Reshaping a minibinder for a bacterial ribbon-helix-helix protein

The starting design was a 92-residue minibinder with one strand and three helices. It sat against a bacterial antitoxin-like ribbon-helix-helix domain-containing protein, pairing its strand with the target's strand and laying its helices across the target's helices.

Target sequence: MRLPSAATRNPRPRTPPRSCSTRRRSRPPSGKPQDVKLTVYVPPAASKRLRLMCIEHDRDLNSYLREGLDMVLEKYGQPSLAEFAKK

Starting binder: PPPEFLKGLEPLEVTVPRKVLKFLKKNAKPIAKDALKMAKEAKKEGDEQKIVSGTLVINVIAAAIAQDPNNGEEEEILEEVLAMAKEANALQ

Computed backbone of the complex, before any changes:
Amino acid sequence: MRLPSAATRNPRPRTPPRSCSTRRRSRPPSGKPQDVKLTVYVPPAASKRLRLMCIEHDRDLNSYLREGLDMVLEKYGQPSLAEFAKK
Amino acid sequence: PPPEFLKGLEPLEVTVPRKVLKFLKKNAKPIAKDALKMAKEAKKEGDEQKIVSGTLVINVIAAAIAQDPNNGEEEEILEEVLAMAKEANALQ
């Protein structure tokens, strides 16, 4: 009953496509970058303090920015940075 | 030479998700005001890390607008955000 007696996989050449057609598409670079690099400008004293804080707390500059962004996103009912990064 | 509003400032590179950047630009003025308020409150509490976090948000908004100023309304907004960024940078 579970044994089909007509299981003929006929290798009927459905489409022997002409695979020798030219490689039509140099595919453009996929998609837009998920992250954007920006240059922010700060006073030299602020830049120095940031560098010292990064060293003192063993954190990178973007970690401070991410904290500020998450606070704002939360206030506006938006997904956190981690939720945006999932995509 | 750098633009006049950048005179005497140092560049810092940061990375922001594209969708977040779009949201920041769409709501630039109220977000900058909120971030400045957070930085001012953090100053009163002595929370240096939160001052920095709030200040960086404002600077990112300014950079995002300056990078692609496609209409005249953004020029006025940029001026206001830059003023808030200057105020926030002075808290440090």
């Amino acid at each position: 009953m579970r044994l089909p007696s007509a299981a003929t996989r006929n290798p009927r050449p459905r489409t022997p496509p002409r695979s020798c057609s030219t490689r039509r598409r140099s595919r453009p670079p996929s998609g837009k970058p998920q992250d954007v690099k920006l240059t922010v400008y700060v006073p030299p004293a602020a830049s120095k303090r940031l560098r010292l804080m990064c060293i003192e707390h063993d954190r990178d500059l973007n970690s401070y920015l991410r904290e500020g962004l998450d606070m704002v996103l939360e206030k506006y009912g938006q997904p956190s940075l981690a939720e945006f990064a999932k995509k | 030479p750098p633009p006049e509003f950048l005179k005497g400032l140092e560049p810092l590179e940061v990375t922001v998700p594209r969708k977040v950047l779009k949201f920041l630009k769409k709501n630039a003025k109220p977000i900058a005001k909120d971030a400045l308020k957070m930085a001012k409150e953090a100053k009163k509490e002595g929370d240096e890390q939160k001052i920095v976090s709030g200040t960086l948000v404002i600077n990112v908004i300014a950079a995002a607008i300056a990078q692609d100023p496609n209409n005249g309304e953004e020029e006025e907004i940029l001026e206001e955000v830059l003023a808030m960024a200057k105020e926030a940078n002075a808290l440090q």

Along the paired strands, binder E10, L12, V14 and V16 made backbone hydrogen bonds to target V42, V40, L38 and V36. The binder's first helix covered target L69, V72, Y76 and F84. Its second helix set V52, L56, V57 and V60 against a largely hydrophobic target surface that included L50, Y64 and L65, and its tail ended beside target R49.

Each mutant was made from the parent, meaning the best design up to that point, and compared with it. All structures and binding effects here come from computation, not measurement.

With Q92L, the modelled interface improved. The binder's terminal glutamine had touched target R49 and hydrogen-bonded to it through the backbone. Leucine kept both interactions and also reached target A46 and L50, while binder Q49 gained a hydrogen bond to target Y64. A nonpolar side chain probably suited this greasy patch better than an amide did. This mutant became the parent.

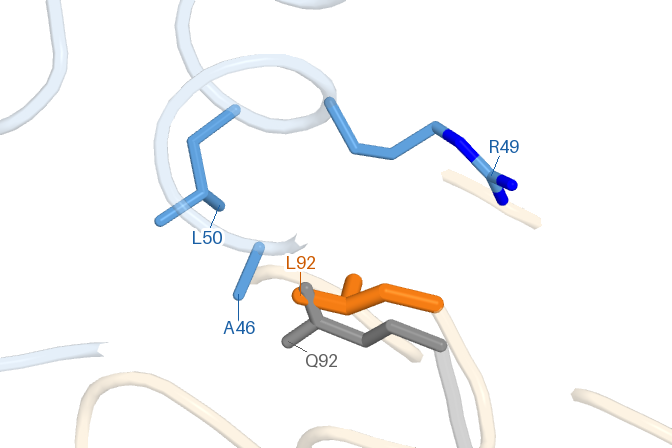
Q92L beside target A46, R49 and L50, with the old side chain in gray, the new one in orange and target residues in blue. These views use one predicted model apiece and draw its polar contacts as dashes; the text follows the consensus of the predictions, so the two can differ.

Q67N made no real difference to the ranking, and the parent stayed. Binder Q67, on the second helix, had only grazed target K37 and L38, and the shorter asparagine still brushed L38. There was apparently little to lose.

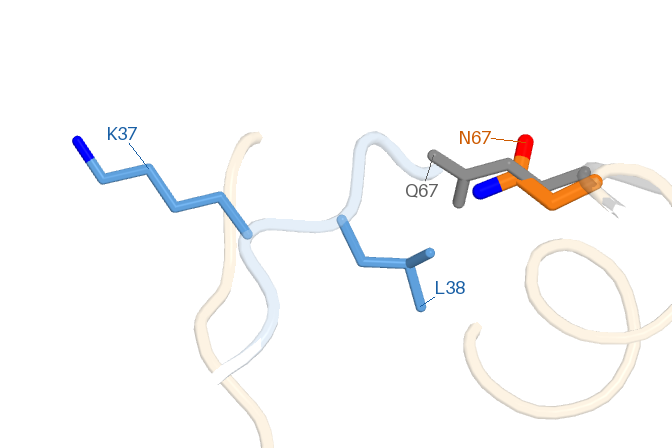
Q67N near target K37 and L38.

The triple swap V16D/D34F/N89R ranked far worse and was dropped. In the parent, binder V16 paired with target V36, binder D34 formed a salt bridge with target K75 and a hydrogen bond with Y76, and binder N89 rested on target P43 and A46. The mutant could not be placed reliably on the target, so there were no trustworthy new contacts to explain the loss.

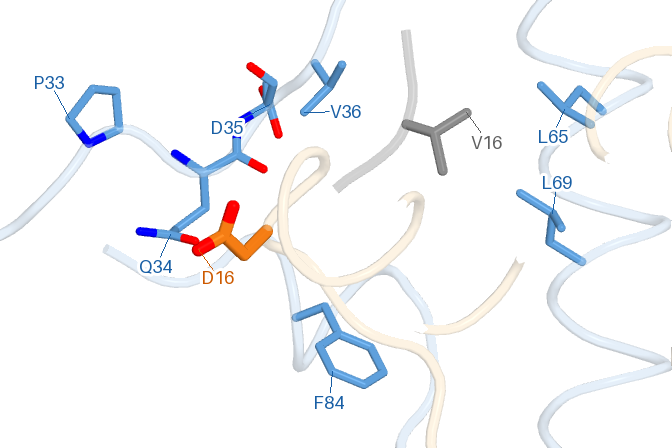
V16D, with the mutant laid onto the parent's pose, near target V36, L65, L69 and F84.

L9V/V14A/L56V is expected to reduce affinity sharply, and it was not kept. Each swap shortened a hydrophobic side chain. Binder position 9 lost target P43, and position 56 lost target Y64. Alanine at 14 held the strand pairing but no longer filled the space against target L38, L61 and L65. Looser packing was the likely cost, though no single swap can be blamed.

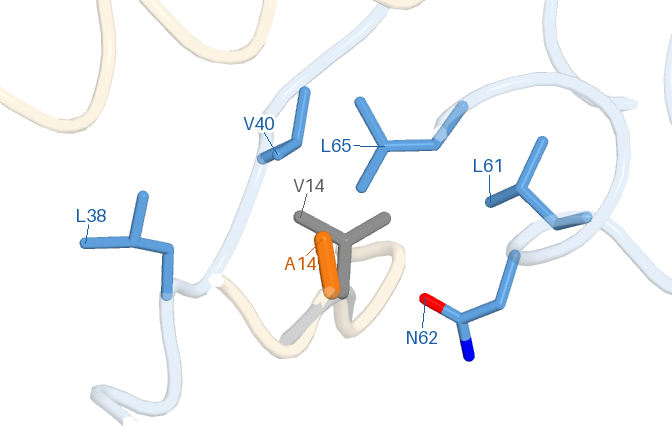
V14A among target L38, V40, L61 and L65.

The modelled interface deteriorated with V14W/S53E/V60N, leaving the parent in place. Tryptophan stretched toward target R66, L69 and L81 but gave up side-chain contact with L38 and L61. Glutamate replaced a serine that had hydrogen-bonded to the backbone of target Y64, and brought its negative charge close to target E67. Polar asparagine touched target L69 where valine had touched L65. Crowding, repulsion and burial of a polar group could each have contributed.

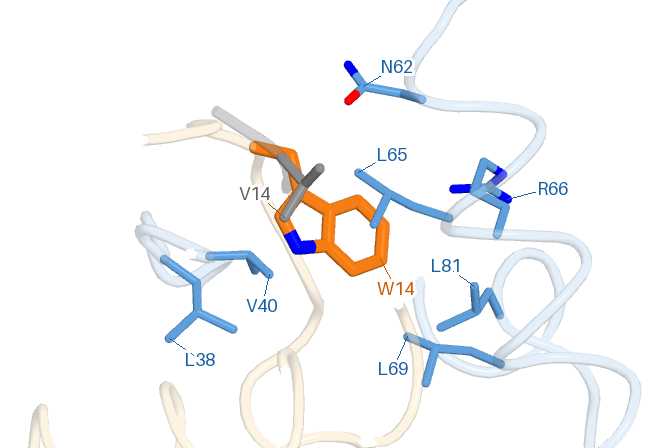
V14W with target L38, L65, R66, L69 and L81.

L6K/G54L ranked better, and both swaps were carried forward. Neither position had a steady contact in the parent. Lysine in the binder's opening loop now lay against target Y41, and leucine on the second helix met target M71, which binder M38 stopped touching. The new packing seems to have outweighed the loss of the salt bridge from binder D34 to target K75, though the credit cannot be divided between the swaps.

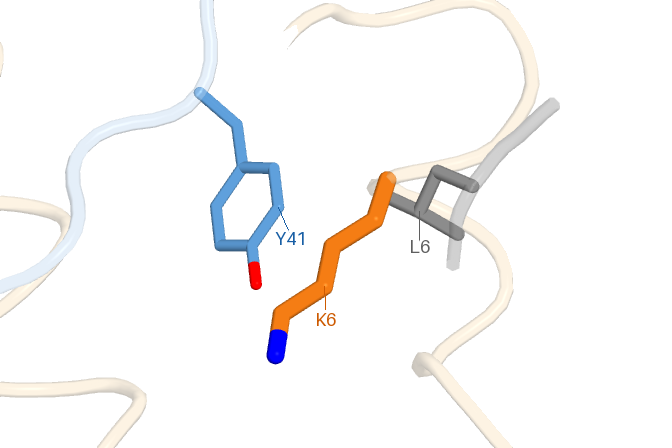
L6K next to target Y41.

Q49E left predicted affinity about where it was and was not adopted. The binder's glutamine had hydrogen-bonded to target H57, R59 and Y64. Glutamate kept the bond to Y64, lost the one to H57 and formed a salt bridge with R59. A charged group is costly to pull out of water, which may be why this was an even trade.

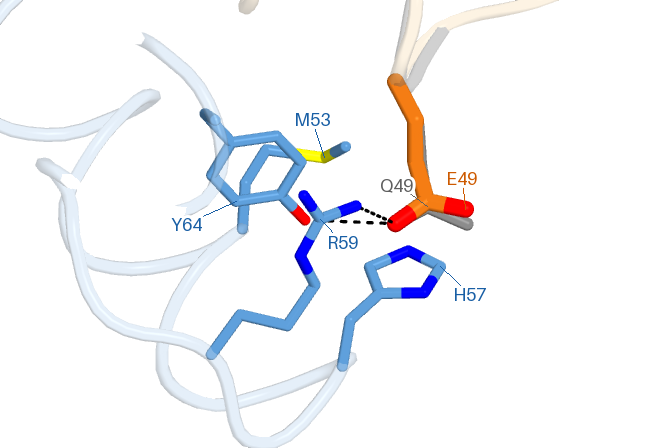
Q49E facing target H57, R59 and Y64.

A single swap, V60Y, made the modelled interface deteriorate badly and was discarded. Valine on the second helix had sat against target L65, and tyrosine reached L38 and V40 as well. Elsewhere, however, binder L12 lost its packing against target V40, and binder V20 lost target L69. The big ring probably made room for itself at its neighbors' expense.

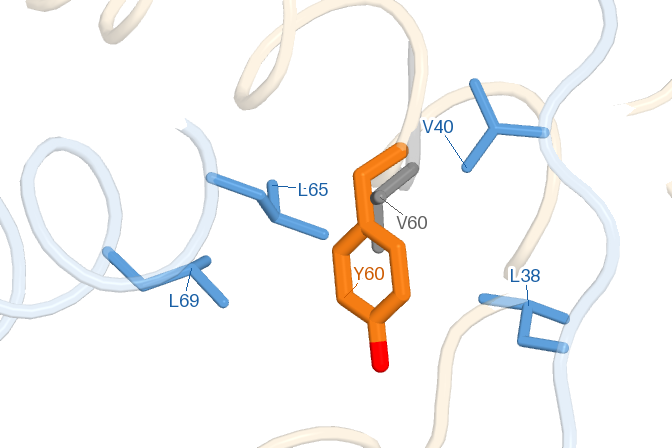
V60Y among target L38, V40, L65 and L69.

E13Q ranked level with the parent, which was retained. Glutamate on the binder's strand had only skimmed target L38, whereas glutamine hydrogen-bonded to target T39. Such a bond may add little when water could serve both partners equally well.

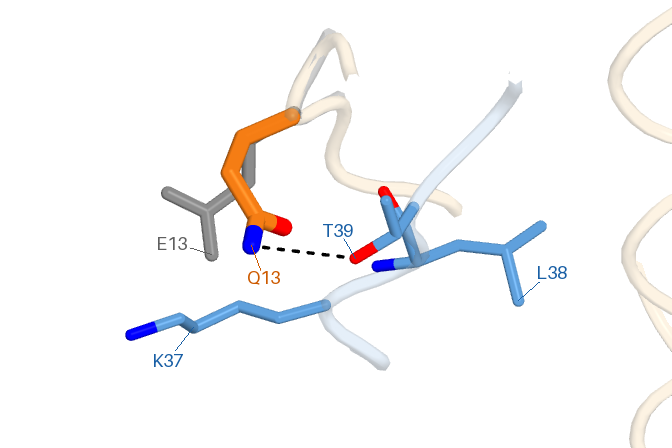
E13Q alongside target K37, L38 and T39.

At the same position, E13D is expected to leave affinity essentially unchanged, and it was passed over too. Aspartate also found target T39, this time keeping the negative charge. Neither charge nor a small change in length seemed to matter much here.

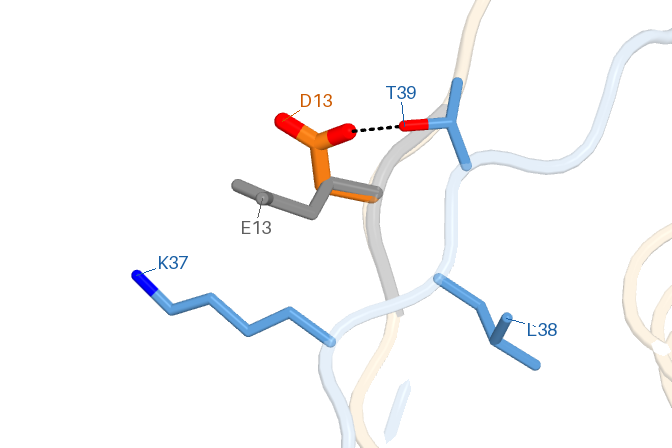
E13D alongside target K37, L38 and T39.

V52F ranked worse, so valine stayed. On the binder's second helix it had nestled among target L50, M53 and Y64. Phenylalanine traded Y64 for target R49, and binder L92 lost its packing against target R49 and L50. The ring appears to have competed for a surface that the terminal leucine already covered.

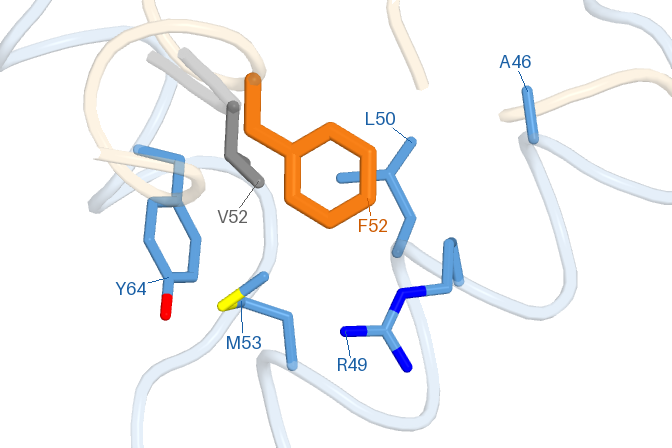
V52F with target R49, L50, M53 and Y64.

The modelled interface was no better or worse with R18Y/K19V, and the parent stood. At the start of the binder's first helix, tyrosine lost arginine's hydrogen bond to the backbone of target P33 but kept the backbone pairing with Q34 and the contact with V36. Valine leaned on target F84 as lysine had. Neither positive charge looked essential.

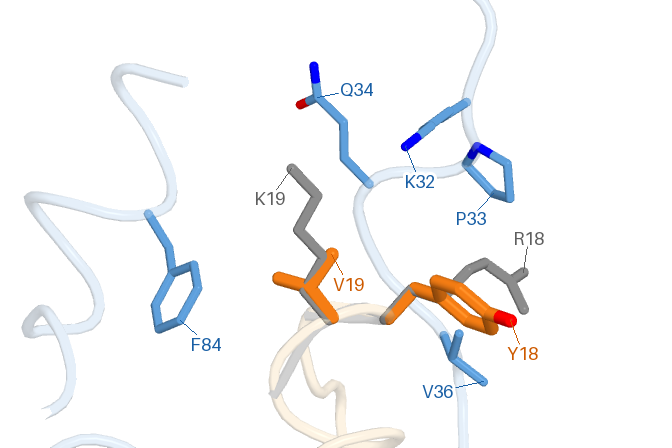
R18Y/K19V near target P33, Q34, V36 and F84.

D34F/S53F/L56I is expected to reduce affinity greatly and was set aside. Phenylalanine at 34 touched target V72 and K75 but could not hydrogen-bond to Y76. Phenylalanine at 53 spread over target Y64, E67 and M71 without serine's bond to the Y64 backbone. Isoleucine kept target L65 but exchanged L61 and Y64 for L50. Lost hydrogen bonds and a changed fit are both plausible causes.

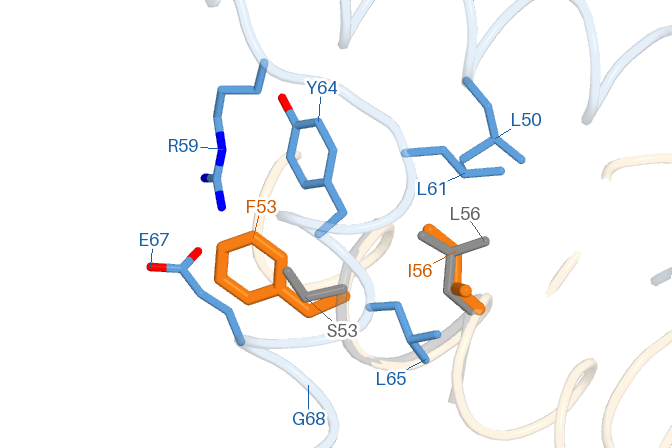
S53F/L56I against target L50, L61, Y64, L65 and E67.

K6A/T15S/V52A ranked about the same and did not replace the parent. Alanine at 6 still touched target Y41, now joined by binder P2 and P3. Serine kept the backbone hydrogen bond to target N62 but lost target D35, and alanine at 52 retained only target M53. In this combination, at least, shrinking binder position 52 was tolerated better than enlarging it had been.

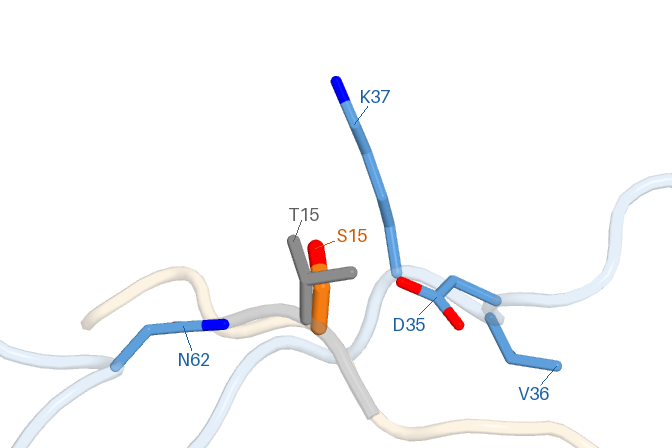
T15S beside target D35, K37 and N62.

With V14L/V16E, the modelled interface deteriorated, and neither swap was kept. Both strand positions preserved their backbone pairing. Leucine's side chain left target L38 for L61 and N62, while glutamate hydrogen-bonded to target N62 and lay against L65 and L69. Binder L12 also lost its packing against target V40. A carboxylate beside leucines may have been costly, as may the extra bulk at 14.

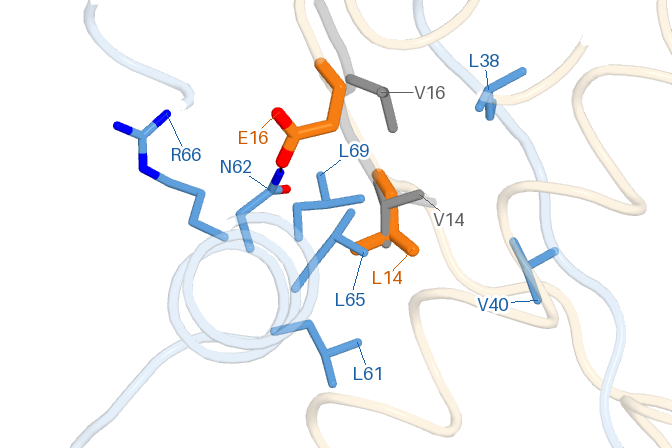
V14L/V16E with target L38, L61, N62, L65 and L69.

L12M/V14D/N59W ranked worse and went no further. Methionine added target L50 to leucine's contacts, and tryptophan extended from target V40 to V42 and P43. Aspartate lost valine's packing against target L38 and hydrogen-bonded to target N62, which binder T15 released. Putting a charge in a hydrophobic site plausibly outweighed any added packing.

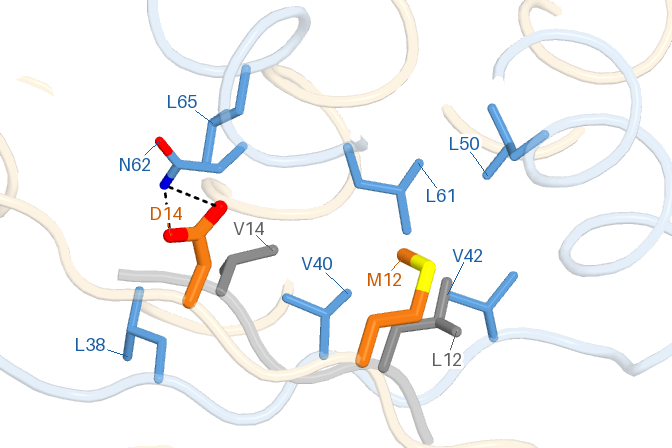
L12M/V14D among target L38, V40, L50, N62 and L65.

Predicted affinity hardly moved with E10Q/L21A, so the parent remained. Glutamine kept the strand pairing with target V42 and the hydrogen bond to S47, but lost the salt bridge to R51. Alanine largely withdrew from target V36 and L38. Binder Q67 gained contacts with target K37 and L38, which may have compensated.

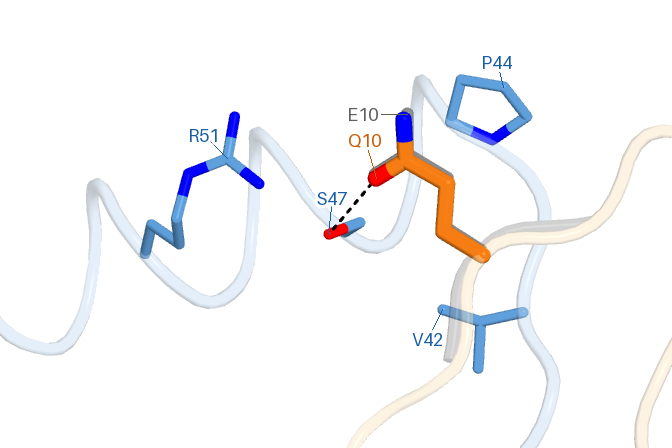
E10Q near target V42, P44, S47 and R51.

P17N/K19E/M38V is expected to enhance affinity, and it became the parent. Asparagine gave up proline's contact with target L81 and only brushed its surroundings, while glutamate stayed against target F84. Valine dropped methionine's contact with target K75, and binder D34 regained its salt bridge to that lysine. The shorter side chain may have freed the lysine to pair, but the swaps were not separated and the contacts do not fully explain the gain.

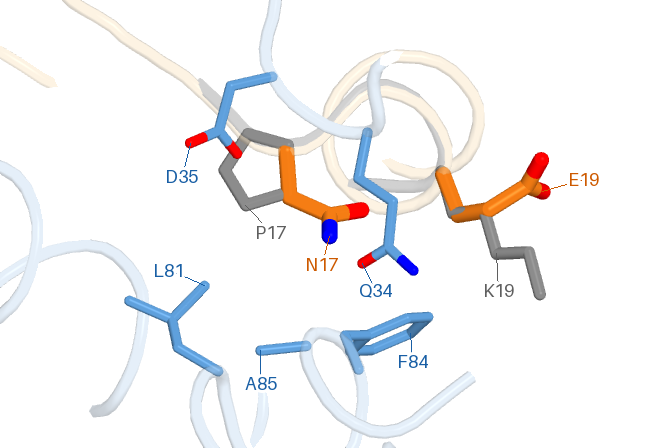
P17N/K19E beside target Q34, D35, L81, F84 and A85.

E13D/S53G/A66G ranked on a par with this parent and was not taken up. Aspartate again hydrogen-bonded to target T39. Glycine at 53 lost the bond to the backbone of target Y64, and binder Q49 also lost its bond to that tyrosine. Binder position 66 had no steady contact either way. Serine's hydrogen bond thus looked dispensable, at least in this company.

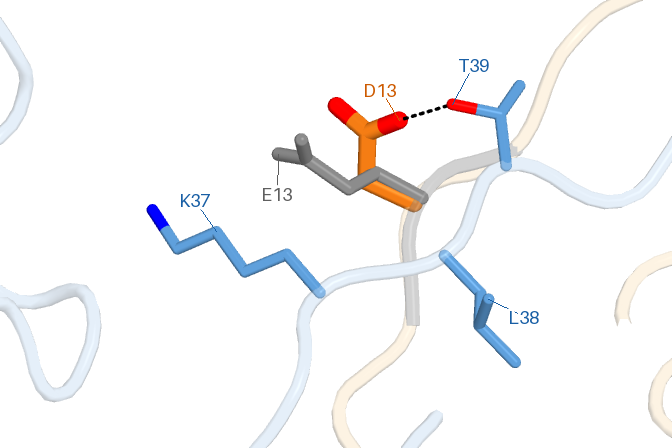
E13D next to target K37, L38 and T39.

The best design overall carried L6K/P17N/K19E/M38V/G54L/Q92L. It ranked far better than the start, and its interface was predicted with confidence.

Final binder: PPPEFKKGLEPLEVTVNREVLKFLKKNAKPIAKDALKVAKEAKKEGDEQKIVSLTLVINVIAAAIAQDPNNGEEEEILEEVLAMAKEANALL

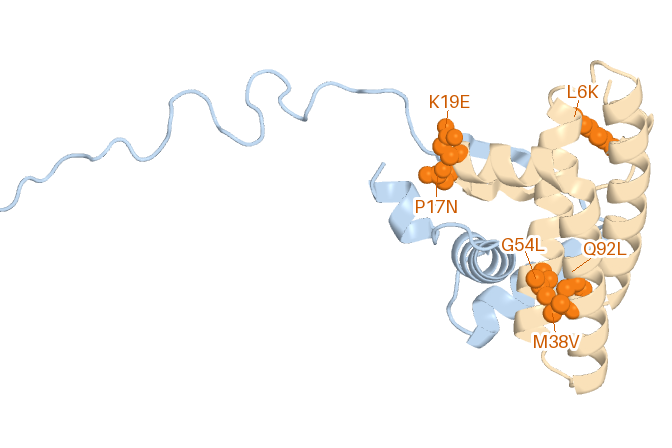
The final complex, with the target in pale blue, the binder in pale orange and side chains that differ from the start as orange spheres.

For this target, the predictions favor a binder that pairs a strand with target V36 through V42 and backs it with closely fitted aliphatic side chains. Binder L12, V14, L56 and V60 formed that core against target L38, V40, L61, Y64 and L65. Every mutant that changed binder V14 or L56 ranked worse, although each carried other swaps too. The same caveat applies to acids at binder 16 and phenylalanine at 34, where valine and aspartate remain the safer choices. Binder 53 seemed to suit a small residue, serine or glycine.

Around that core, the predictions favor covering nonpolar patches without displacing existing contacts. Leucine at binder 92, against target A46, R49 and L50, was the clearest case, and leucine at 54, against target M71, belonged to another improvement. Conservative polar swaps at binder 13, 49 and 67 changed little, even when they added a hydrogen bond or salt bridge. The clearest things to avoid are aromatic rings at binder 52 and 60, each of which reduced predicted affinity on its own. The combined swaps also argue against hollowing out the core or placing charge within it.